The target is a molybdopterin synthase sulfur carrier subunit from Pseudomonadota: MNPITVLYFGDLMARLQIGRESLRLPMSVKDVAGLMKLLAMRGGDWRAAFSQARATLRVTVNKQDAGFDAALQGGDEVAFIESVSI

The starting binder is an antibody Fv: VH: QVQLVQSGAEVKKPGASVKVSCKASGYDITKYWMNWVRQATGQGLEWMGGMIPEVGLKGYAQKFQGRVTMTTNTAISTAYMELSSLRSEDTAVYYCVRSSFGLDPAEEGVESRPWGQGTLVTVSS VL: QSVLTQPPSASGTPGQRVTISCSGSSSDIGSVYISWYQQLPGTAPKLLIYSNNKRHSGVPDRFSGSKSGTSASLAIGGLQSEDEADYYCAANDPGIPGRVVFGGGTRLTVL

A model of the two together, with the target as the first chain:
Amino acid sequence: MNPITVLYFGDLMARLQIGRESLRLPMSVKDVAGLMKLLAMRGGDWRAAFSQARATLRVTVNKQDAGFDAALQGGDEVAFIESVSI
Amino acid sequence: QVQLVQSGAEVKKPGASVKVSCKASGYDITKYWMNWVRQATGQGLEWMGGMIPEVGLKGYAQKFQGRVTMTTNTAISTAYMELSSLRSEDTAVYYCVRSSFGLDPAEEGVESRPWGQGTLVTVSS
Amino acid sequence: QSVLTQPPSASGTPGQRVTISCSGSSSDIGSVYISWYQQLPGTAPKLLIYSNNKRHSGVPDRFSGSKSGTSASLAIGGLQSEDEADYYCAANDPGIPGRVVFGGGTRLTVL
Repeated sequence: MNPITVLYFGDLMARLQIGRESLRLPMSVKDVAGLMKLLAMRGGDWRAAFSQARATLRVTVNKQDAGFDAALQGGDEVAFIESVSI
Repeated sequence: QVQLVQSGAEVKKPGASVKVSCKASGYDITKYWMNWVRQATGQGLEWMGGMIPEVGLKGYAQKFQGRVTMTTNTAISTAYMELSSLRSEDTAVYYCVRSSFGLDPAEEGVESRPWGQGTLVTVSS
Repeated sequence: QSVLTQPPSASGTPGQRVTISCSGSSSDIGSVYISWYQQLPGTAPKLLIYSNNKRHSGVPDRFSGSKSGTSASLAIGGLQSEDEADYYCAANDPGIPGRVVFGGGTRLTVL
């Protein structure tokens, strides 16, 4: 399966110290919620950010606002945004 | 260095519209959330809305829905905020504000000025 | 829409520790990240604290933030005369992408 691109925007980028990465998804990861569980397994700030679907966490798939149940496939771009400090 | 330079002060009558520009330099305008915040004289800060084209998100405060339009011309690195049906209560300093963080951790350690200088909009009859 | 309540004023003397509070309902603060801004007279605000307790680059460690329940706090230790400013707490509203809701502000006077 072709990898996906994951973006971590804004304060989330600052918390995680990464803004972009390429990931190959396990066969068991089929949607955004599954991706979030995978990311949360990294522990620390990743668990804090992704351990549960929070109303303040926004996601886009291929530049479109999406729900956590949105399906993922190889080549997709997923962006996560949780807060915007100014 | 990061800089946001806004258009000059405006005097408007009630019912008119105003369009404030915000020219960005020293960074890629598409990688950061651009926000608009206003502050009436002696008052607190009020977020109006913001957008980031790179990830396809935009939001306006409910108070301004239907009266505000925010746009970006990426070719000239300029953001715009247009507020219509002006009232005396809209008299304020309007700031464009880049988000403090974007997509690149290396860029976030650099001293910057993420707020524009402000544009005074006066609405009087 | 969320409401964040701050005391309108605070004061301290040089060297003291001052705490500025920010309160809301449990849904207003308990589920969101809080940030803090300093506005010196005649200037635009600047970010001090993001994600409840993380200092922005260049902010002295005498500034600290915390959040518990429906309340958040900014603490300023070793108070200095240049800390005299207006301080705002803010939160992102989950209903609108990127929305920042500001508290009413606290004017800090250094005596």

The site covers the target's strand around Phe9, the helix from Asp11 to Arg15, a patch around Arg58 and Thr60, and the tail ending in Ile86. Numbering runs sequentially along each chain, not by an antibody scheme. All structures and outcomes here are computed predictions, plausible but untested by experiment. Each variant is made from, and compared with, the best design so far, called the reference.

## Variant 1: heavy-chain L103N

Heavy-chain Leu103 rests on target Phe9. Replacing it with asparagine is predicted to be harmless but no improvement, so the reference stays. Asn103 keeps the Phe9 contact and hydrogen-bonds to the backbone of target Tyr8 and Gly19. Losses elsewhere, including a hydrogen bond to target Arg54, may offset this.

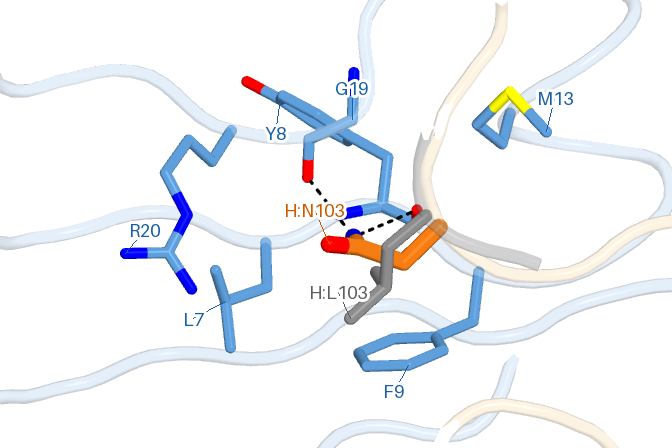
Heavy-chain L103N near target Tyr8, Phe9 and Gly19, with the old side chain gray, the new one orange and target residues blue. The close-ups each come from a single predicted structure, whose polar contacts are dashed; the text goes by what most predictions agree on, which may be fewer bonds.

## Variant 2: heavy-chain Y32W + D104I, light-chain P94Y

Heavy-chain Tyr32 and Asp104 only graze target Phe9 and Met13, respectively. Light-chain Pro94 sits against target Ala55 and Thr56, its backbone hydrogen-bonded to Arg58. Predicted binding is much weaker. The model cannot place this variant reliably, so neither the new contacts nor the responsible substitution can be identified.

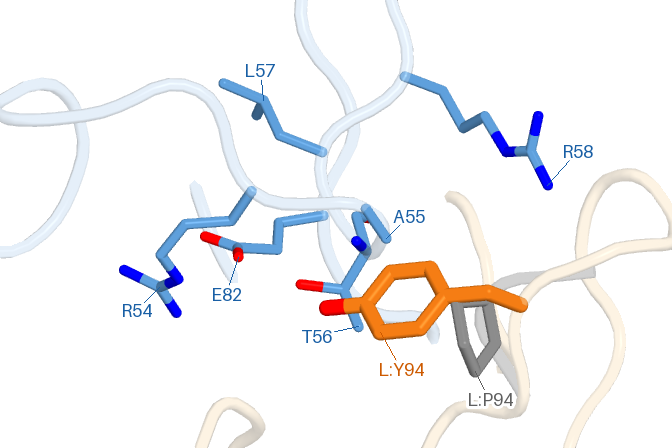
Light-chain P94Y, overlaid on the reference pose, near target Ala55, Thr56 and Arg58.

## Variant 3: heavy-chain S100L + L103N, light-chain G98L

Heavy-chain Ser100 shares a backbone hydrogen bond with target Ser85, heavy-chain Leu103 contacts target Phe9, and light-chain Gly98 brushes target Val84. Predicted affinity is higher, and this becomes the reference.

Leu100 keeps the hydrogen bond and adds packing against Ser85, Asn103 bonds to the backbone of target Gly19, and Leu98 makes no lasting contact. Since L103N alone is neutral, the gain probably needs at least one of the other substitutions.

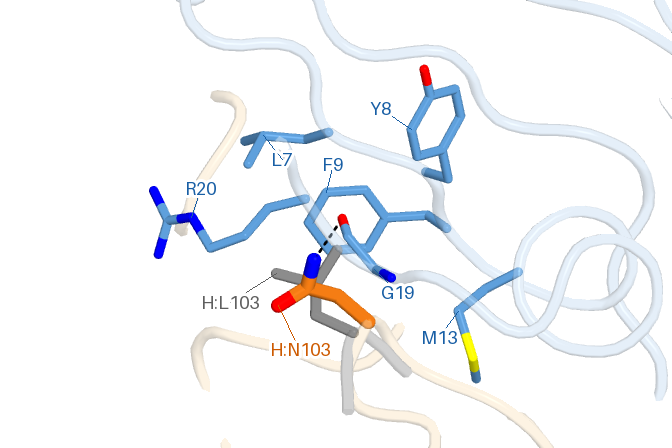
Heavy-chain L103N beside target Phe9 and Gly19.

## Variant 4: heavy-chain F101E + N103G, light-chain Y33R

Heavy-chain Phe101 covers target Gly10, Asp11, Met13 and Ala14, while heavy-chain Asn103 meets target Phe9 and Gly19. Light-chain Tyr33 lies against target Arg15, Thr56, Glu82 and Ser83. The predicted effect is strongly negative.

Glu101 retains only Gly10, Gly103 hardly reaches the target, and Arg33 trades the tyrosine's contacts for a salt bridge with Asp11. That charge pair probably cannot repay so much lost packing.

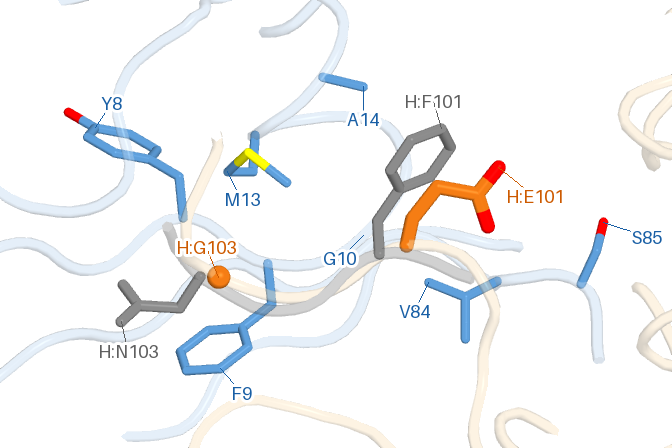
Heavy-chain F101E + N103G near target Phe9, Gly10, Met13 and Ala14.

## Variant 5: light-chain P94D

Light-chain Pro94 touches target Ala55. With aspartate there, predicted affinity is essentially unchanged, and the proline stays. Asp94 makes the same contact, suggesting that the proline ring is not essential.

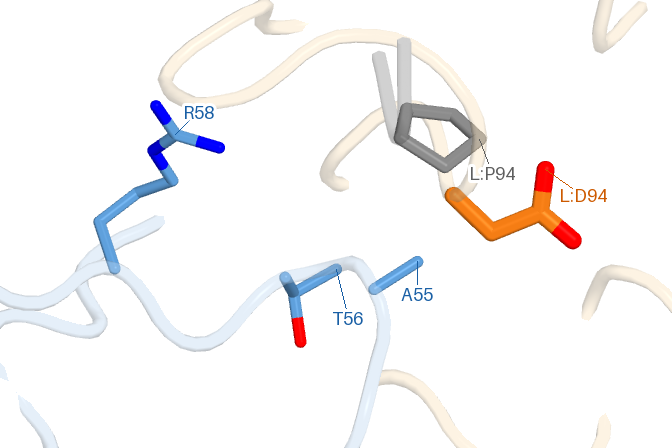
Light-chain P94D beside target Ala55, Thr56 and Arg58.

## Variant 6: light-chain R99G

Light-chain Arg99 has no stable contact with the target. Glycine is predicted to be helpful and is carried forward.

Gly99 makes no lasting contact either, but the target's tail is held differently. Heavy-chain Trp33 gains target Ser83 and light-chain Phe102 gains target Ile86, while hydrogen bonds to target Val84 and Ser85 disappear. Removing a long, charged side chain may help indirectly by letting its neighbours settle.

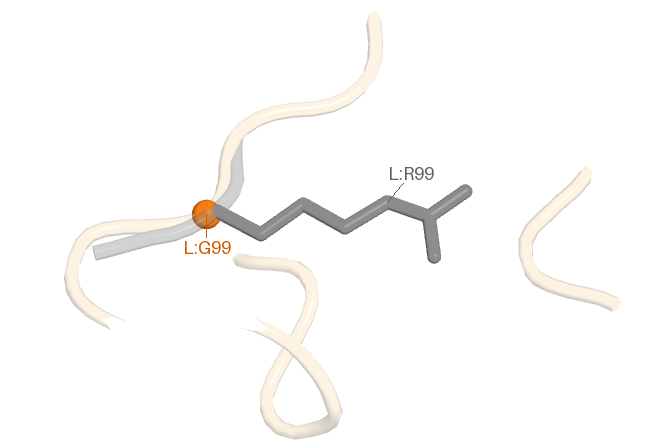
Light-chain R99G, with no target residue close enough to draw.

## Variant 7: heavy-chain F101H, light-chain D28N + I96D

Heavy-chain Phe101 lies on the target helix, light-chain Asp28 has no steady partner, and light-chain Ile96 skims target Arg58. Predicted binding weakens. Asp96 forms a salt bridge with Arg58, but His101 loses target Met13, and light-chain Pro94 loses its hydrogen bond to Arg58. The smaller, more polar ring may cover the helix less well, though its effect is not isolated.

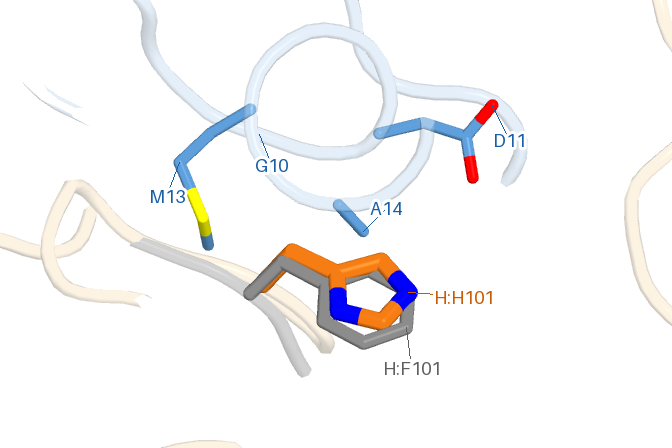
Heavy-chain F101H near target Gly10, Asp11, Met13 and Ala14.

## Variant 8: light-chain H56P

Light-chain His56 makes no persistent target contact. The predicted effect of proline is neutral, and the reference stands. Pro56 does not engage the target either, which probably explains the tolerance.

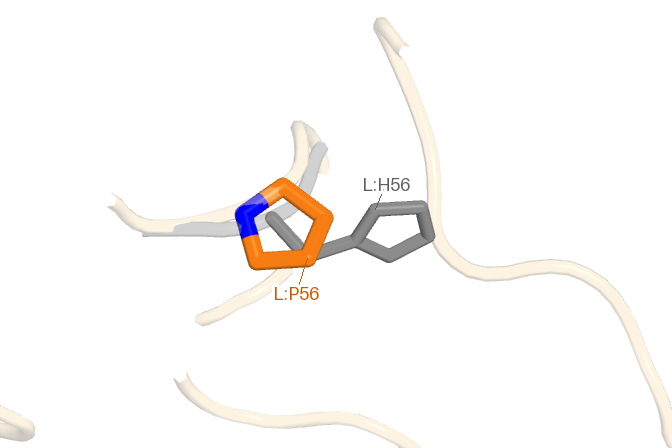
Light-chain H56P, with no target residue within drawing range.

## Variant 9: light-chain I96D

Light-chain Ile96, at the edge of target Arg58, now changes alone. Predicted affinity is lower. This time Asp96 only grazes Arg58 and forms no salt bridge. A carboxylate that sheds water without finding a firm partner may cost more than it returns, and this substitution could also contribute to the loss in variant 7.

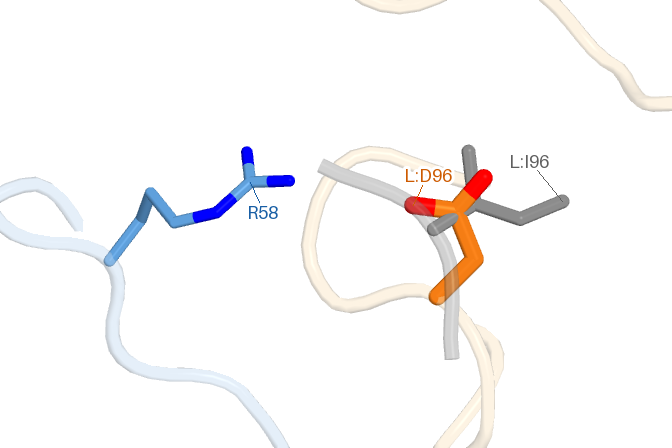
Light-chain I96D near target Arg58, with the reference overlaid on the new pose.

## Variant 10: heavy-chain L57G + F101W, light-chain S35N

Heavy-chain Leu57 contacts target Arg58, Thr60 and Asp65, and heavy-chain Phe101 covers the helix. Light-chain Ser35 lightly touches target Val84 and Ser85. Together the substitutions are predicted to be harmful.

Trp101 keeps the helix contacts and reaches Ser85, to which Asn35 also hydrogen-bonds. Gly57, however, is left just brushing Thr60. The lost leucine packing may outweigh the gains, or the larger side chains may fit poorly.

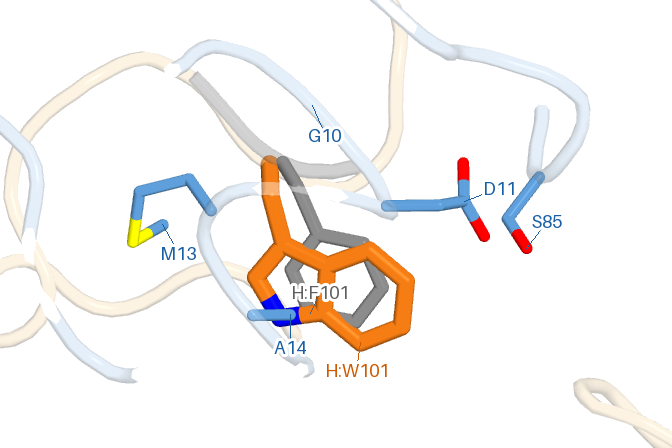
Heavy-chain F101W near target Asp11, Met13, Ala14 and Ser85.

## Variant 11: heavy-chain L57M + F101H

Heavy-chain Leu57 again starts on the target's Thr60 patch, and Phe101 on its helix. Predicted binding is weaker. Met57 exchanges target Asp65 for Ile81, and His101 again loses target Met13. The repeat casts suspicion on histidine, although methionine may share the cost.

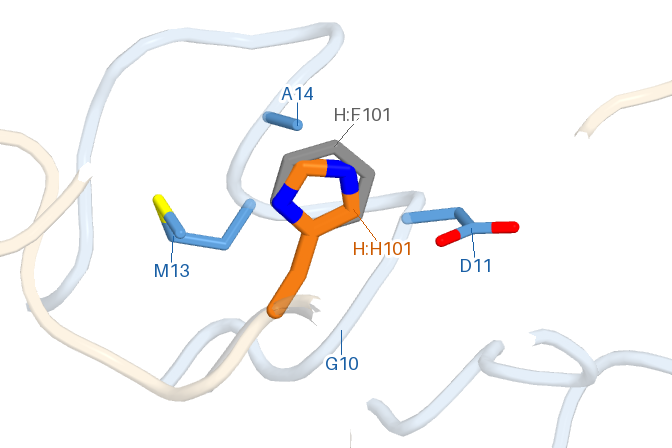
Heavy-chain F101H beside target Gly10, Asp11, Met13 and Ala14.

## Variant 12: heavy-chain T30M + W33G

Heavy-chain Thr30 has no regular target contact, whereas heavy-chain Trp33 presses against target Ser83 and Ile86. The predicted effect is positive, and both substitutions enter the reference.

Met30 only skims target Phe9, and Gly33 has no steady contact. Elsewhere, light-chain Ser51 gains packing and a backbone-to-backbone hydrogen bond with target Val84. Removing the bulky indole may let the tail settle against the light chain, but neither substitution is tested alone.

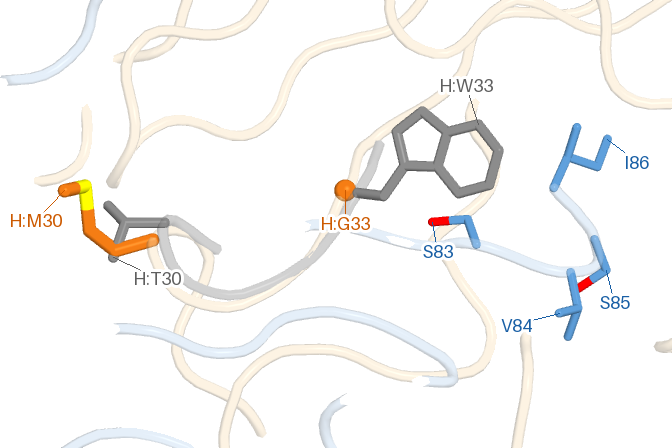
Heavy-chain T30M + W33G with the target's tail, Ser83 to Ile86.

## Variant 13: heavy-chain I52R

Heavy-chain Ile52 nestles against target Phe9 and Ile81. Arginine lowers predicted affinity. It touches the same residues, so the contacts alone do not explain the drop. Placing a charge against this hydrophobic surface is a likely cause.

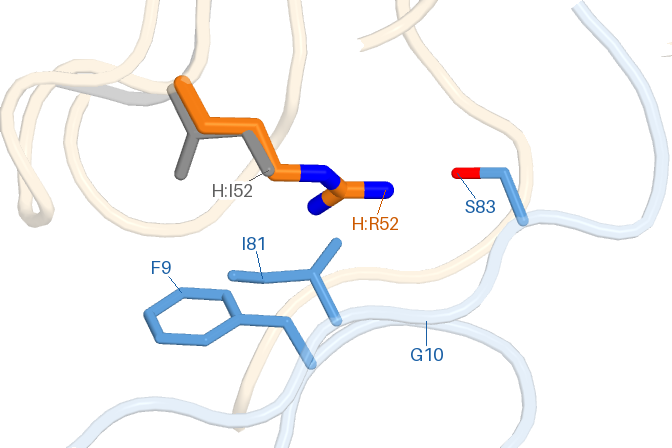
Heavy-chain I52R beside target Phe9 and Ile81.

## Variant 14: heavy-chain N103T + E108K

Heavy-chain Asn103 contacts target Phe9 and hydrogen-bonds to the backbone of Tyr8 and Gly19, while heavy-chain Glu108 touches target Ala14. Predicted binding is about the same, so neither substitution is kept.

Thr103 retains only Phe9, and Lys108 has no stable partner. Heavy-chain Phe101 regains target Met13, which may compensate. As in variant 1, the asparagine's hydrogen bonds appear optional.

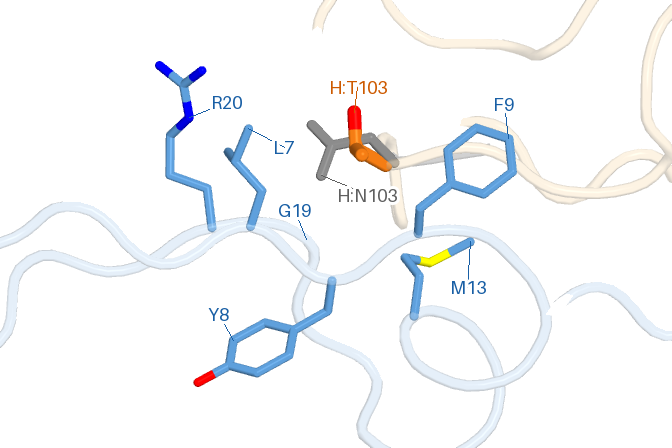
Heavy-chain N103T near target Tyr8, Phe9 and Gly19.

## Variant 15: heavy-chain L57F + F101L

Heavy-chain Leu57 rests on target Thr60 and Asp65, and heavy-chain Phe101 on target Gly10, Asp11 and Ala14. Predicted affinity is far lower.

Phe57 adds target Arg58 and Ile81, while Leu101 swaps target Ala14 for Met13. These contacts do not account for so large a drop. Crowding at position 57 or loss of the flat ring at 101 could be responsible.

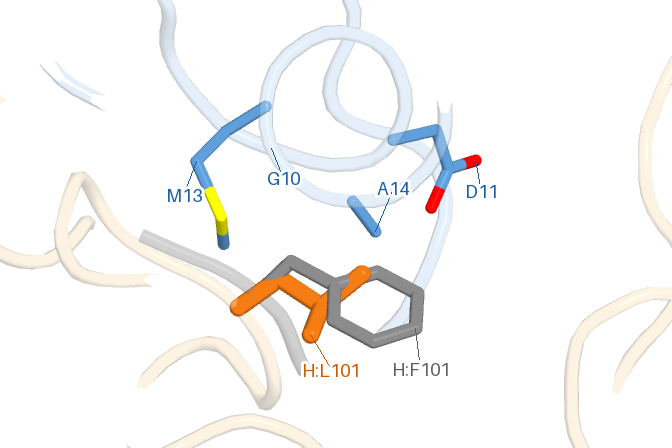
Heavy-chain F101L near target Gly10, Asp11, Met13 and Ala14.

## What this target wants

The best design is variant 12, with predicted binding much stronger than at the start. It carries heavy-chain T30M + W33G + S100L + L103N and light-chain G98L + R99G.

Its sequence is: VH: QVQLVQSGAEVKKPGASVKVSCKASGYDIMKYGMNWVRQATGQGLEWMGGMIPEVGLKGYAQKFQGRVTMTTNTAISTAYMELSSLRSEDTAVYYCVRSLFGNDPAEEGVESRPWGQGTLVTVSS VL: QSVLTQPPSASGTPGQRVTISCSGSSSDIGSVYISWYQQLPGTAPKLLIYSNNKRHSGVPDRFSGSKSGTSASLAIGGLQSEDEADYYCAANDPGIPLGVVFGGGTRLTVL

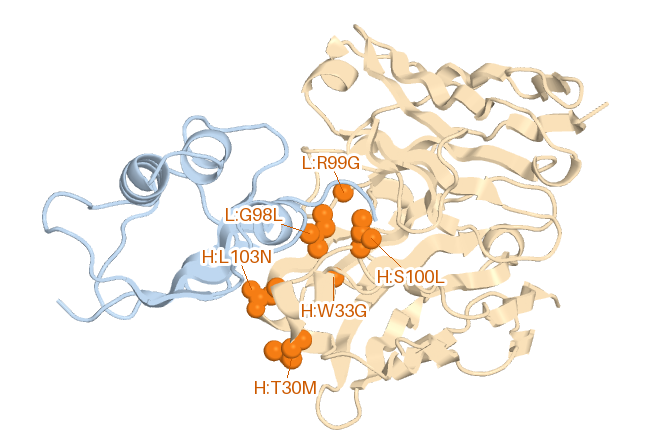
The final complex, with the target pale blue, the binder pale orange and side chains that differ from the start as orange spheres.

The predictions favor hydrophobic side chains over the target's strands: heavy-chain Ile52, Val55 and Leu57 together cover target Phe9, Thr60, Ala79 and Ile81. At the helix they favor heavy-chain Phe101. Every variant replacing it fares worse, though always alongside other substitutions. Heavy-chain Gly102 bonds to the backbone of target Gly10, and heavy-chain position 103 accepts leucine, asparagine or threonine, each touching Phe9.

In the model, target Ile86 is held by heavy-chain Asn35 and Trp47 and light-chain Tyr37 and Phe102, while light-chain Tyr33, Tyr50 and Ser51 meet target Val84. The favored design has glycine at heavy-chain 33 and light-chain 99, perhaps giving this tail room.

The predictions argue against arginine at heavy-chain 52, aspartate at light-chain 96, and giving up broad packing for a single salt bridge. Extra contacts or hydrogen bonds do not by themselves ensure higher predicted affinity.